The target was a DUF982 domain-containing protein from an unclassified Rhizobium, possibly a single domain of it: MDKNYWPDPVALKLPELGIRTVENTYDAAAYLMEEWPVDHGEAYDRALRMCLLSIRGKKQPATARRAFIDAANEAHIHIKLAA

The starting binder was an antibody Fv, numbered sequentially along each chain: VH: EVQLQESGPSLVKPSQTLSLTCSVTGDSITLEFWSWIRKFPGNKLEYMGYILGDIGTVYHPSLKSRISITRDTSKNQYYLQLNSVTTEDTATYYCASMPGEVWGAGTTVTVSS VL: DIVLTQSPATLSVTPGDSVSLSCRASQSVDDDLHWYQQKSHESPRLLIKYASERLSGIPSRFSGSGSGTDFTLSINSVETEDFGMYFCQQAYTSNQTFGGGTKLEIK

Folding the sequences together gives this model.
């Protein structure tokens, strides 16, 4: 089991890519670096920081997941959490 | 193990640009967070900003108009540039990891005429 | 900016005493709070990361607790090598900040 796995995945509705399910911190970091709107704010900066620190074993995956959700909210990206 | 070492001038005149180098050994600077932090006389620490390898930088808002943090991946070095210095920029300057598990030895910079 | 208020500013103790150092944040920083020791003529040394995680090689007499706005660094049975400055740092926001420090000195 990858320690960067998210037991409760996050689904995003991205403008160009459609619906994507994020199940781990590696994918979250990739979306932040490669597929995020260019107008970045504080929540984006924190999410990227938390994700990369978590990947290096310096922060818990749950913290990265929470920061990623906050970044999506800041960017006005629709989120669907598992019910 | 990762080691950091600051280098640069110890004396800079007011209105000039302060330029410092952080040399990193034992790890690649790619996809790591590297910080610049300074300590003023009187034991006050200020977080100046960080660089995230190839991705970007984040700066302290009060410094944003005159600070630049850059890198050279071929030399495995990060740089601090602080423009238009005054005597209030006199401090010991450190480079450090994030979190600050590794620090350079620090370099004391005096801004004086 | 998130202001970190450390108290007391100075703590005079005898080796063997147990002490607690306080760091209070002006708003929640979750657990993104780190503790450093800095002795004269040395670089800062990270003791505790993320409020309570002691780094490898740090003596077990050091411990950290708290979350949100109120944080404590505890030193059980202070040793002579523990005297020096102690700083807290929040890394919750991109504009990271340090506390003003507590000086631990021999009485």
């Amino acid at each position: 089991m990858d320690k960067n796995y998210w037991p409760d995945p996050v689904a995003l509705k991205l403008p160009e890519l459609g619906i994507r399910t994020v199940e781990n911190t590696y994918d979250a970091a990739a979306y932040l670096m490669e597929e995020w709107p260019v107008d970045h704010g504080e929540a984006y900066d924190r999410a990227l920081r938390m994700c990369l620190l978590s990947i290096r074993g310096k922060k818990q995956p749950a913290t990265a997941r929470r920061a990623f959700i906050d970044a999506a909210n800041e960017a006005h990206i629709h989120i669907k959490l598992a019910a | 193990e990762v080691q950091l070492q600051e280098s640069g001038p110890s004396l800079v005149k007011p209105s000039q640009t302060l330029s410092l180098t952080c040399s990193v050994t034992g790890d690649s600077i790619t996809l790591e967070f590297w910080s610049w932090i300074r300590k003023f006389p009187g034991n006050k620490l200020e977080y100046m900003g960080y660089i995230l390898g190839d991705i970007g930088t984040v700066y302290h808002p009060s410094l944003k108009s005159r600070i630049s943090i850059t890198r050279d991946t071929s030399k495995n070095q990060y740089y601090l540039q602080l423009n238009s210095v005054t005597t209030e920029d006199t401090a010991t300057y450190y480079c450090a990891s994030m979190p600050g598990e590794v620090w350079g030895a620090g370099t004391t910079v005096t801004v004086s005429s | 900016d998130i202001v970190l208020t450390q108290s007391p500013a100075t703590l005079s103790v005898t080796p063997g005493d147990s002490v607690s150092l306080s760091c209070r944040a002006s708003q929640s920083v979750d657990d993104d709070l780190h503790w450093y020791q800095q002795k004269s003529h040395e670089s800062p040394r990270l003791l505790i990361k993320y409020a309570s995680e002691r780094l490898s090689g740090i003596p077990s007499r050091f411990s950290g607790s708290g979350s949100g706005t109120d944080f404590t660094l505890s030193i059980n049975s202070v040793e002579t090598e523990d005297f020096g400055m102690y700083f807290c740092q929040q890394a919750y926001t991109s504009n990271q900040t340090f506390g003003g420090g507590t000086k631990l000195e021999i009485k």

The site was a largely helical surface where target R46, R49, R56, K58 and K59 lay alongside acidic E42 and D45 and hydrophobic M33, L48, L52 and L53. All structures and outcomes here were model predictions, untested by experiment. Each variant was built on the baseline, the best design up to that point, and compared with it.

The first variant combined heavy-chain G56→R in CDR-H2, where glycine had no steady contact, with E101→D in CDR-H3, where glutamate grazed target K58. The prediction was enhanced binding, and both replacements entered the baseline. The arginine formed a salt bridge with target D45 and packed on L48, while D101 made no steady contact. The arginine's charge and reach probably outweighed the loss of a backbone hydrogen bond from light-chain A91 to target R49.

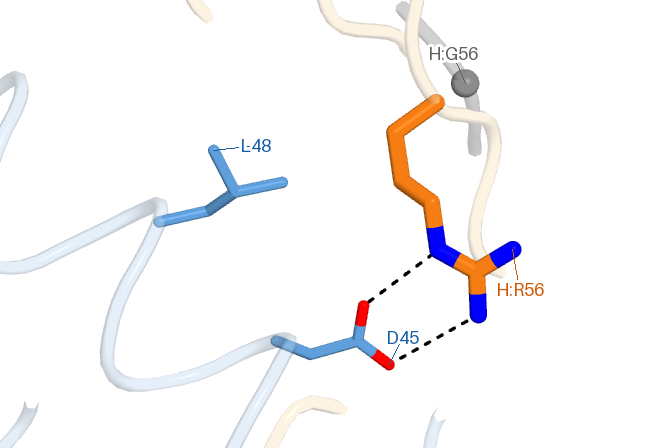
Heavy-chain G56→R with target D45 and L48, showing the old side chain in gray, the new one in orange and target residues in blue. Throughout, dashed lines are the polar contacts of just the one model drawn; a bond that most other predictions lack is treated as absent in the text.

Heavy-chain V58 lightly touched target D45, and M98 packed on target R49. With V58→N and M98→Y, affinity was expected to decrease. N58 remained peripheral, while Y98 hydrogen-bonded to R49 and packed on R49 and L53. Heavy-chain Y50 lost its own bond to R49, suggesting an unfavorable exchange of partners.

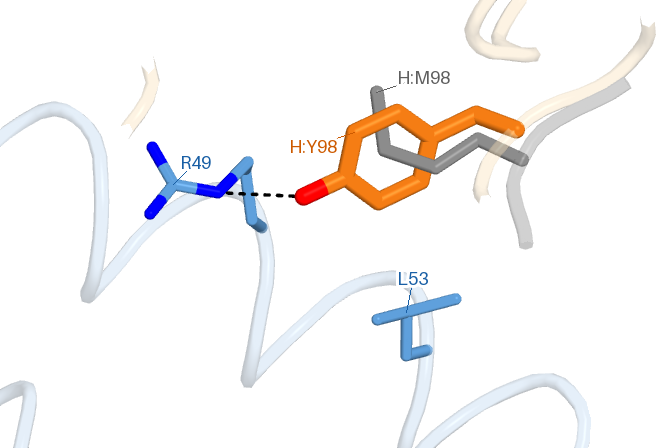
Heavy-chain M98→Y with target R49 and L53.

Heavy-chain Y50→F removed the hydroxyl from a ring that packed on and hydrogen-bonded to target R49. Light-chain D31→S, in CDR-L1, removed a salt-bridge partner of target K59. Together they severely undermined the modelled interaction, and no reliable pose emerged. Either missing polar group could have been responsible.

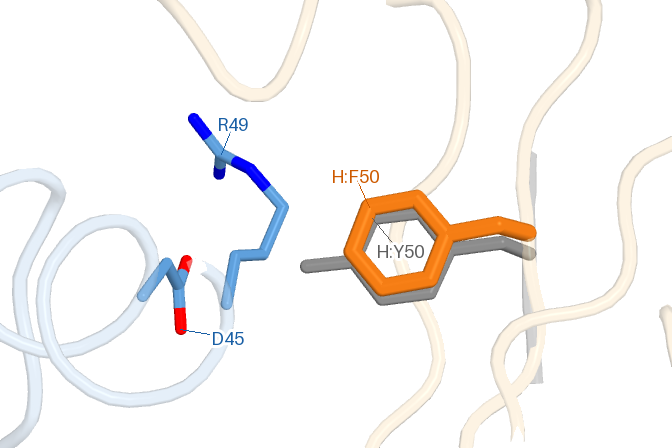
Heavy-chain Y50→F with target D45 and R49.

The next variant carried heavy-chain L31→F, F33→L and R56→K, plus light-chain S94→R. The old residues had, respectively, grazed target R56, packed on R49 and L52, engaged D45 and L48, and hydrogen-bonded to E42. Predicted binding favored the baseline by a wide margin. The complex could not be modelled confidently, though lost aromatic packing and an arginine crowded near target R49 were plausible causes.

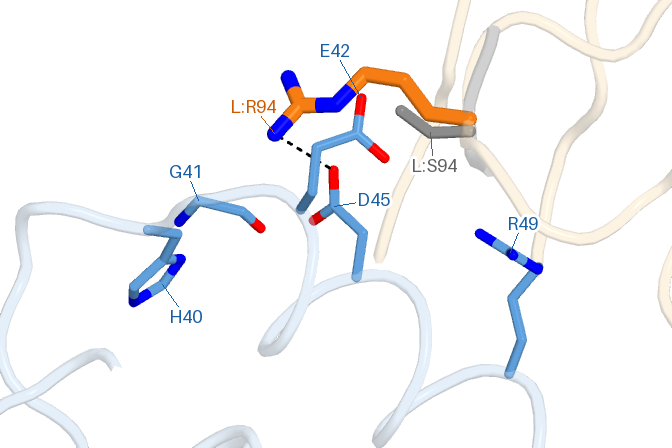
Light-chain S94→R with target H40, G41, E42, D45 and R49.

Heavy-chain I55→F and P99→F enlarged a residue resting on target M33 and another at the edge of target L53 and K58. The pair was harmful to predicted binding. F55 packed on M33 and L48, and F99 on L53, but heavy-chain Y50 lost contact with target R49 and light-chain D32 lost its salt bridge to K59. The added bulk may have shifted the interface.

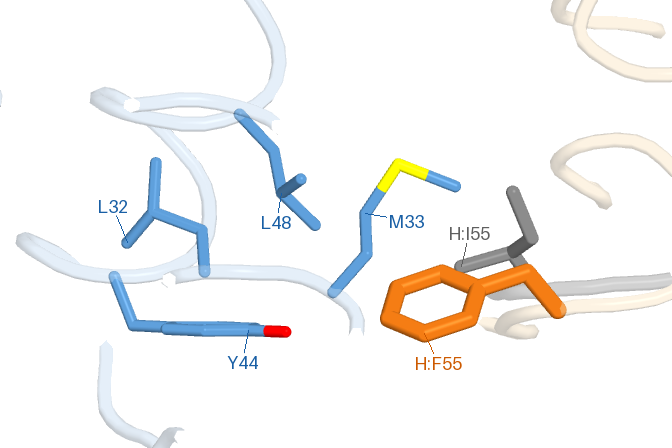
Heavy-chain I55→F with target L32, M33, Y44 and L48.

Heavy-chain I29→E altered a CDR-H1 residue with no steady contact, while M98→G removed a side chain lying against target R49. The model indicated reduced binding. E29 formed a salt bridge with target R56, and heavy-chain L31 gained packing on target L52, but G98 had no lasting contact. Uncovering R49 probably cost more than these gains supplied.

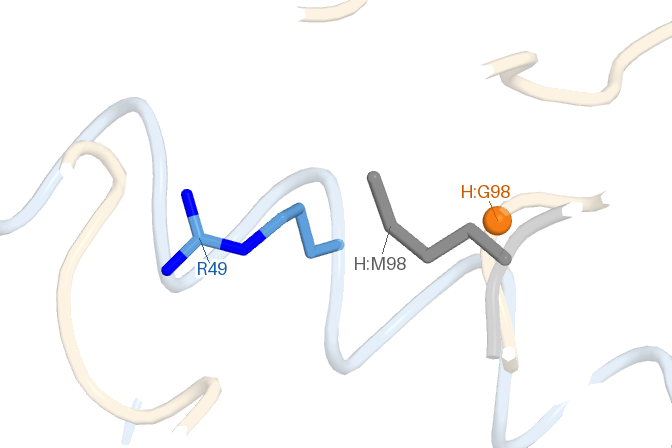
Heavy-chain M98→G with target R49.

Heavy-chain I29→E was then paired with light-chain L55→D in CDR-L2, neither original residue having a steady contact. Affinity was expected to increase, and this variant became the baseline. Neither new residue held a steady contact either, leaving no direct explanation. Added negative charge may have suited the basic site at longer range.

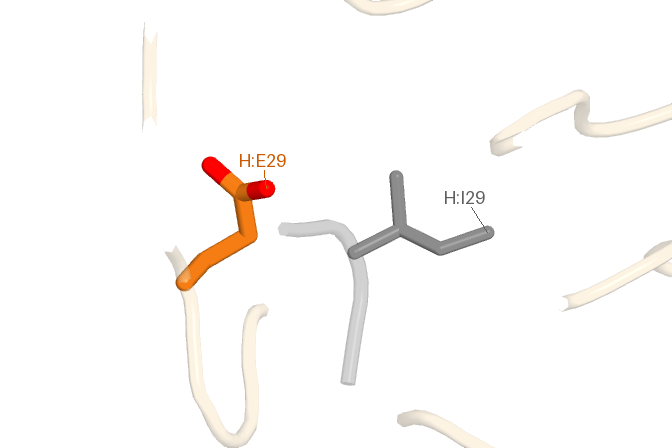
Heavy-chain I29→E, with the old binder laid onto the new pose and no target residue close enough to draw.

Heavy-chain D101→E lengthened an acid that just reached target K58. Light-chain Y92→F, in CDR-L3, changed a residue that packed on target R46 and bonded through its backbone to R46 and R49. Computed binding was essentially undisturbed, and the baseline was retained. E101 formed a salt bridge with K58, and heavy-chain R56 regained packing on target L48. F92 kept the tyrosine's contacts, suggesting that the hydroxyl was dispensable.

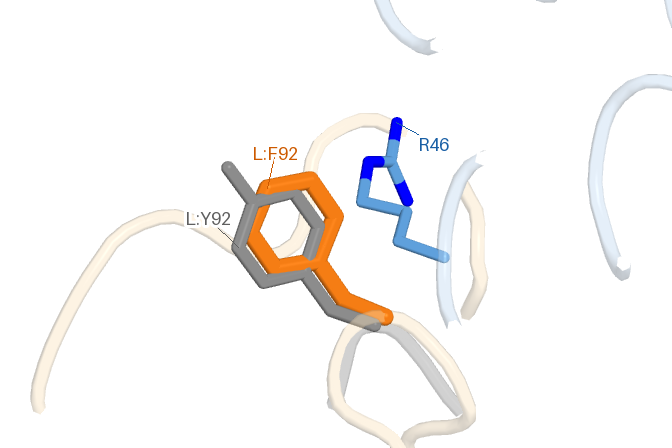
Light-chain Y92→F with target R46.

Light-chain Y92→F was also combined with heavy-chain E32→D, F33→Y and R56→G. These heavy-chain positions had supplied a salt bridge to target R56, packing on R49 and L52, and a salt bridge to D45, respectively. The baseline held a large predicted advantage, and the variant had no dependable pose. Since F92 had been tolerated, the likelier causes were the shortened acid, the added hydroxyl or the missing arginine.

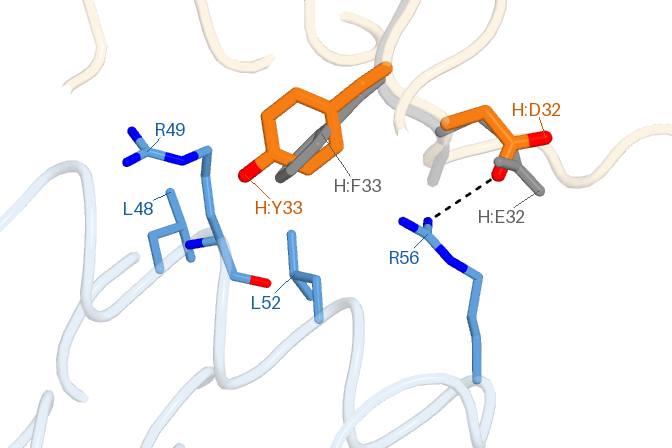
Heavy-chain F33→Y and E32→D with target L48, R49, L52 and R56.

Heavy-chain Y50→K and light-chain D31→S altered the contacts with target R49 and K59, respectively. They were very harmful to predicted binding, leaving no trustworthy pose. Lysine might have repelled R49, but neutral phenylalanine had also fared badly, implicating loss of the tyrosine or the shared D31→S.

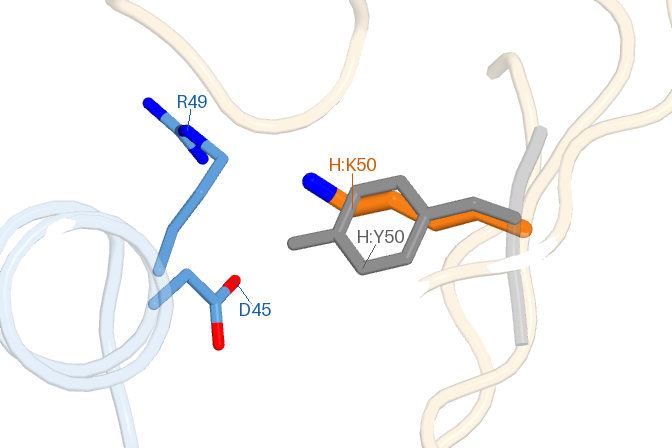
Heavy-chain Y50→K with target D45 and R49.

Heavy-chain L31→M and light-chain Y92→W replaced side chains packed on target L52 and R46, respectively. The prediction was little change in binding, so neither was kept. M31 packed on target M33 instead. W92 preserved the tyrosine's packing and backbone bonds, although light-chain D30 and D32 lost their salt bridges to R46. The larger ring may have compensated for them.

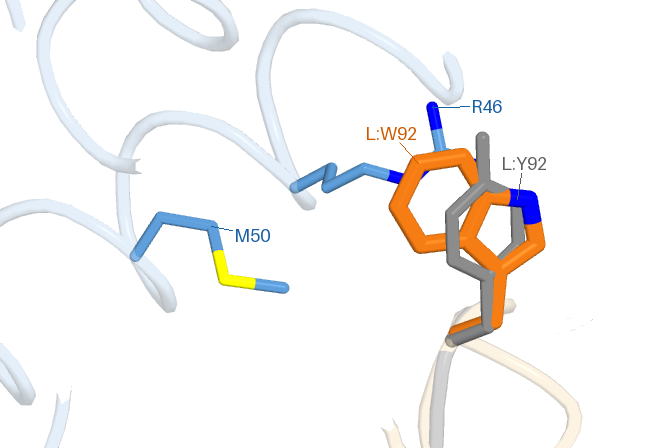
Light-chain Y92→W with target R46 and M50.

Light-chain Y92→T removed the ring lying on target R46, and S94→T added a methyl group to a residue hydrogen-bonded to target E42. Affinity was expected to fall sharply. T94 retained the E42 bonds, but T92 kept only the backbone bond to R49, and light-chain D32 lost its salt bridges to R46 and K59. This pattern pointed to the missing ring as the likelier cause.

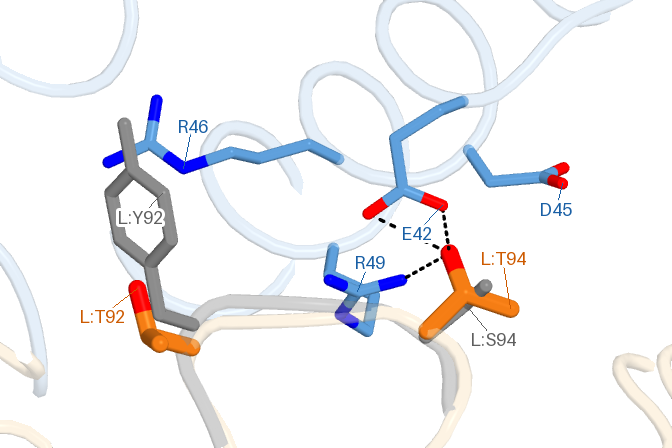
Light-chain S94→T and Y92→T with target E42, D45, R46 and R49.

Heavy-chain D101→E and light-chain Y92→F, beside target K58 and R46, were next joined by light-chain D30→E and A91→D. D30 had formed a salt bridge with R46, and A91 had brushed R49. The modelled interaction was reinforced, and all four replacements entered the baseline. E101 bridged to K58, while E30, D91 and F92 kept their predecessors' contacts. Because E101 and F92 together had been neutral, the gain probably required E30, D91 or both, perhaps through better charge matching with the arginines.

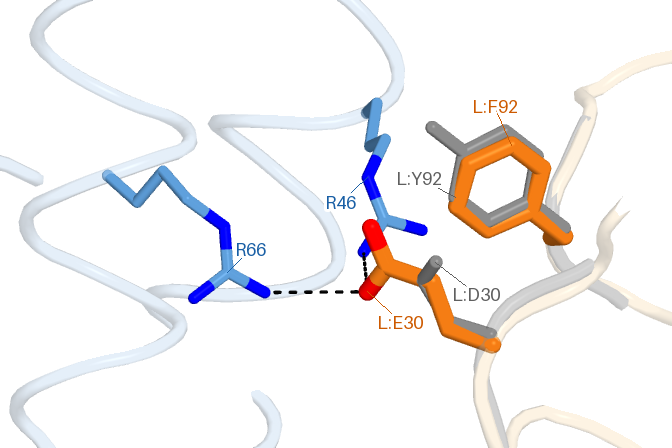
Light-chain Y92→F and D30→E with target R46 and R66.

Another variant combined heavy-chain L52→F, I55→S and V58→Y with light-chain F92→V. The old residues had, respectively, packed on target L48 and L52, packed on M33, skimmed D45, and engaged R46 and R49. The computed comparison strongly favored the baseline, and no credible pose was found. Disrupted hydrophobic packing and loss of the ring at position 92 could both have contributed.

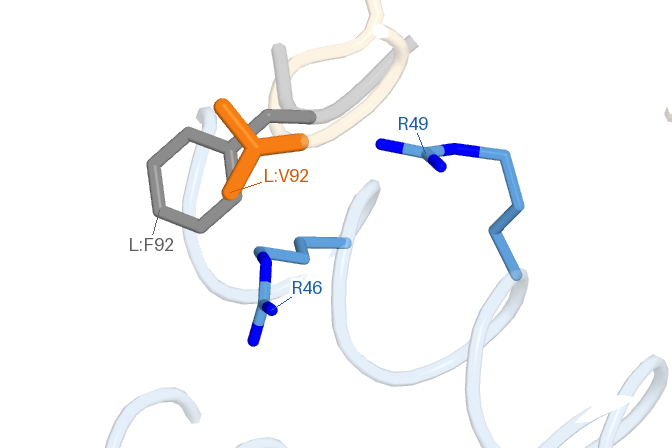
Light-chain F92→V with target R46 and R49.

Heavy-chain Y50→S, I55→L and R56→S changed the partners of target R49, M33, and D45 and L48, respectively. Light-chain Y50→W enlarged a ring resting on target K58 and K59. The set was highly detrimental to predicted binding, and the pose was unresolved. The two serines probably removed important contacts, so the tryptophan could not be judged separately.

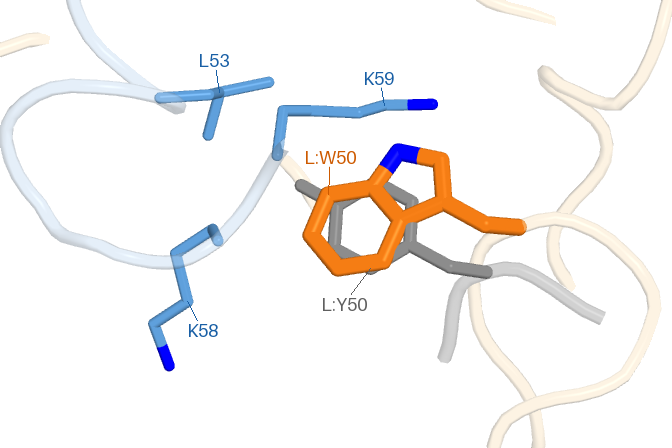
Light-chain Y50→W with target L53, K58 and K59.

Heavy-chain T30→P and L31→Q were combined with light-chain T93→A and S94→H. T30 had no steady contact, while L31 packed on target L52 and bonded through its backbone to target R56. T93 grazed target E42 and R49, and S94 hydrogen-bonded to both. The model indicated greatly reduced binding. P30 stayed out of contact, Q31 kept only the backbone bond, and H94 packed on E42 and D45 without the serine's bonds. Light-chain A93 and D91 gained backbone bonds to R49, and heavy-chain F33 reached target L53. However, heavy-chain Y50 lost its bond to R49, and light-chain E30 and D31 lost their salt bridges, suggesting a disturbed polar network.

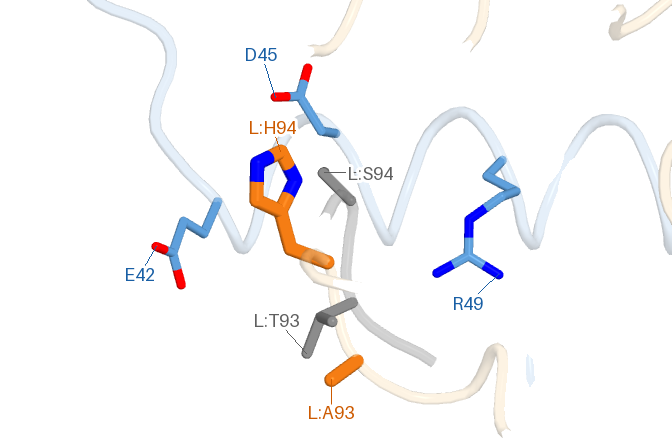
Light-chain S94→H and T93→A with target E42, D45 and R49.

The best design carried heavy-chain I29→E and G56→R and light-chain D30→E, L55→D, A91→D and Y92→F, with heavy-chain E101 restored. Its predicted binding was far better than that of the starting Fv, and its interface was modelled with moderate confidence.

Its sequence was: VH: EVQLQESGPSLVKPSQTLSLTCSVTGDSETLEFWSWIRKFPGNKLEYMGYILGDIRTVYHPSLKSRISITRDTSKNQYYLQLNSVTTEDTATYYCASMPGEVWGAGTTVTVSS VL: DIVLTQSPATLSVTPGDSVSLSCRASQSVEDDLHWYQQKSHESPRLLIKYASERDSGIPSRFSGSGSGTDFTLSINSVETEDFGMYFCQQDFTSNQTFGGGTKLEIK

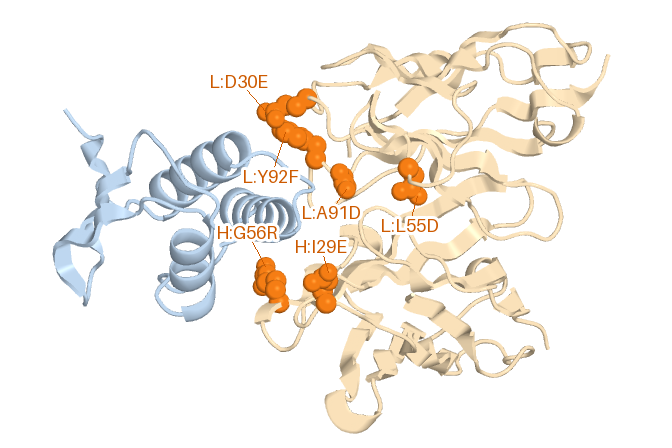
The final complex, with the target in pale blue, the binder in pale orange and side chains differing from the start as orange spheres.

Overall, the predictions favored acids facing the target's basic residues, although replacements were always made in groups and individual roles remained inferences. In the final model, heavy-chain E29 and E32 paired with target R56, and E101 with K58. Light-chain E30 and D32 paired with target R46, and D31 and D32 with K59. Positive charge suited heavy-chain position 56, where arginine reached target D45.

Target R49 was the hub, held by heavy-chain F33, Y50 and M98 and by the CDR-L3 backbone. Light-chain position 92 appeared to need an aromatic ring over target R46, and position 94 a small hydroxyl-bearing side chain for E42. Heavy-chain L31, L52 and I55 supplied aliphatic packing on target L52, L48 and M33, while light-chain Y50 covered K58 and K59. The predictions disfavored variants that replaced heavy-chain Y50 or broke its hydrogen bond, removed the light-chain D31 charge, changed heavy-chain M98, or gained bulky packing at the expense of established polar contacts.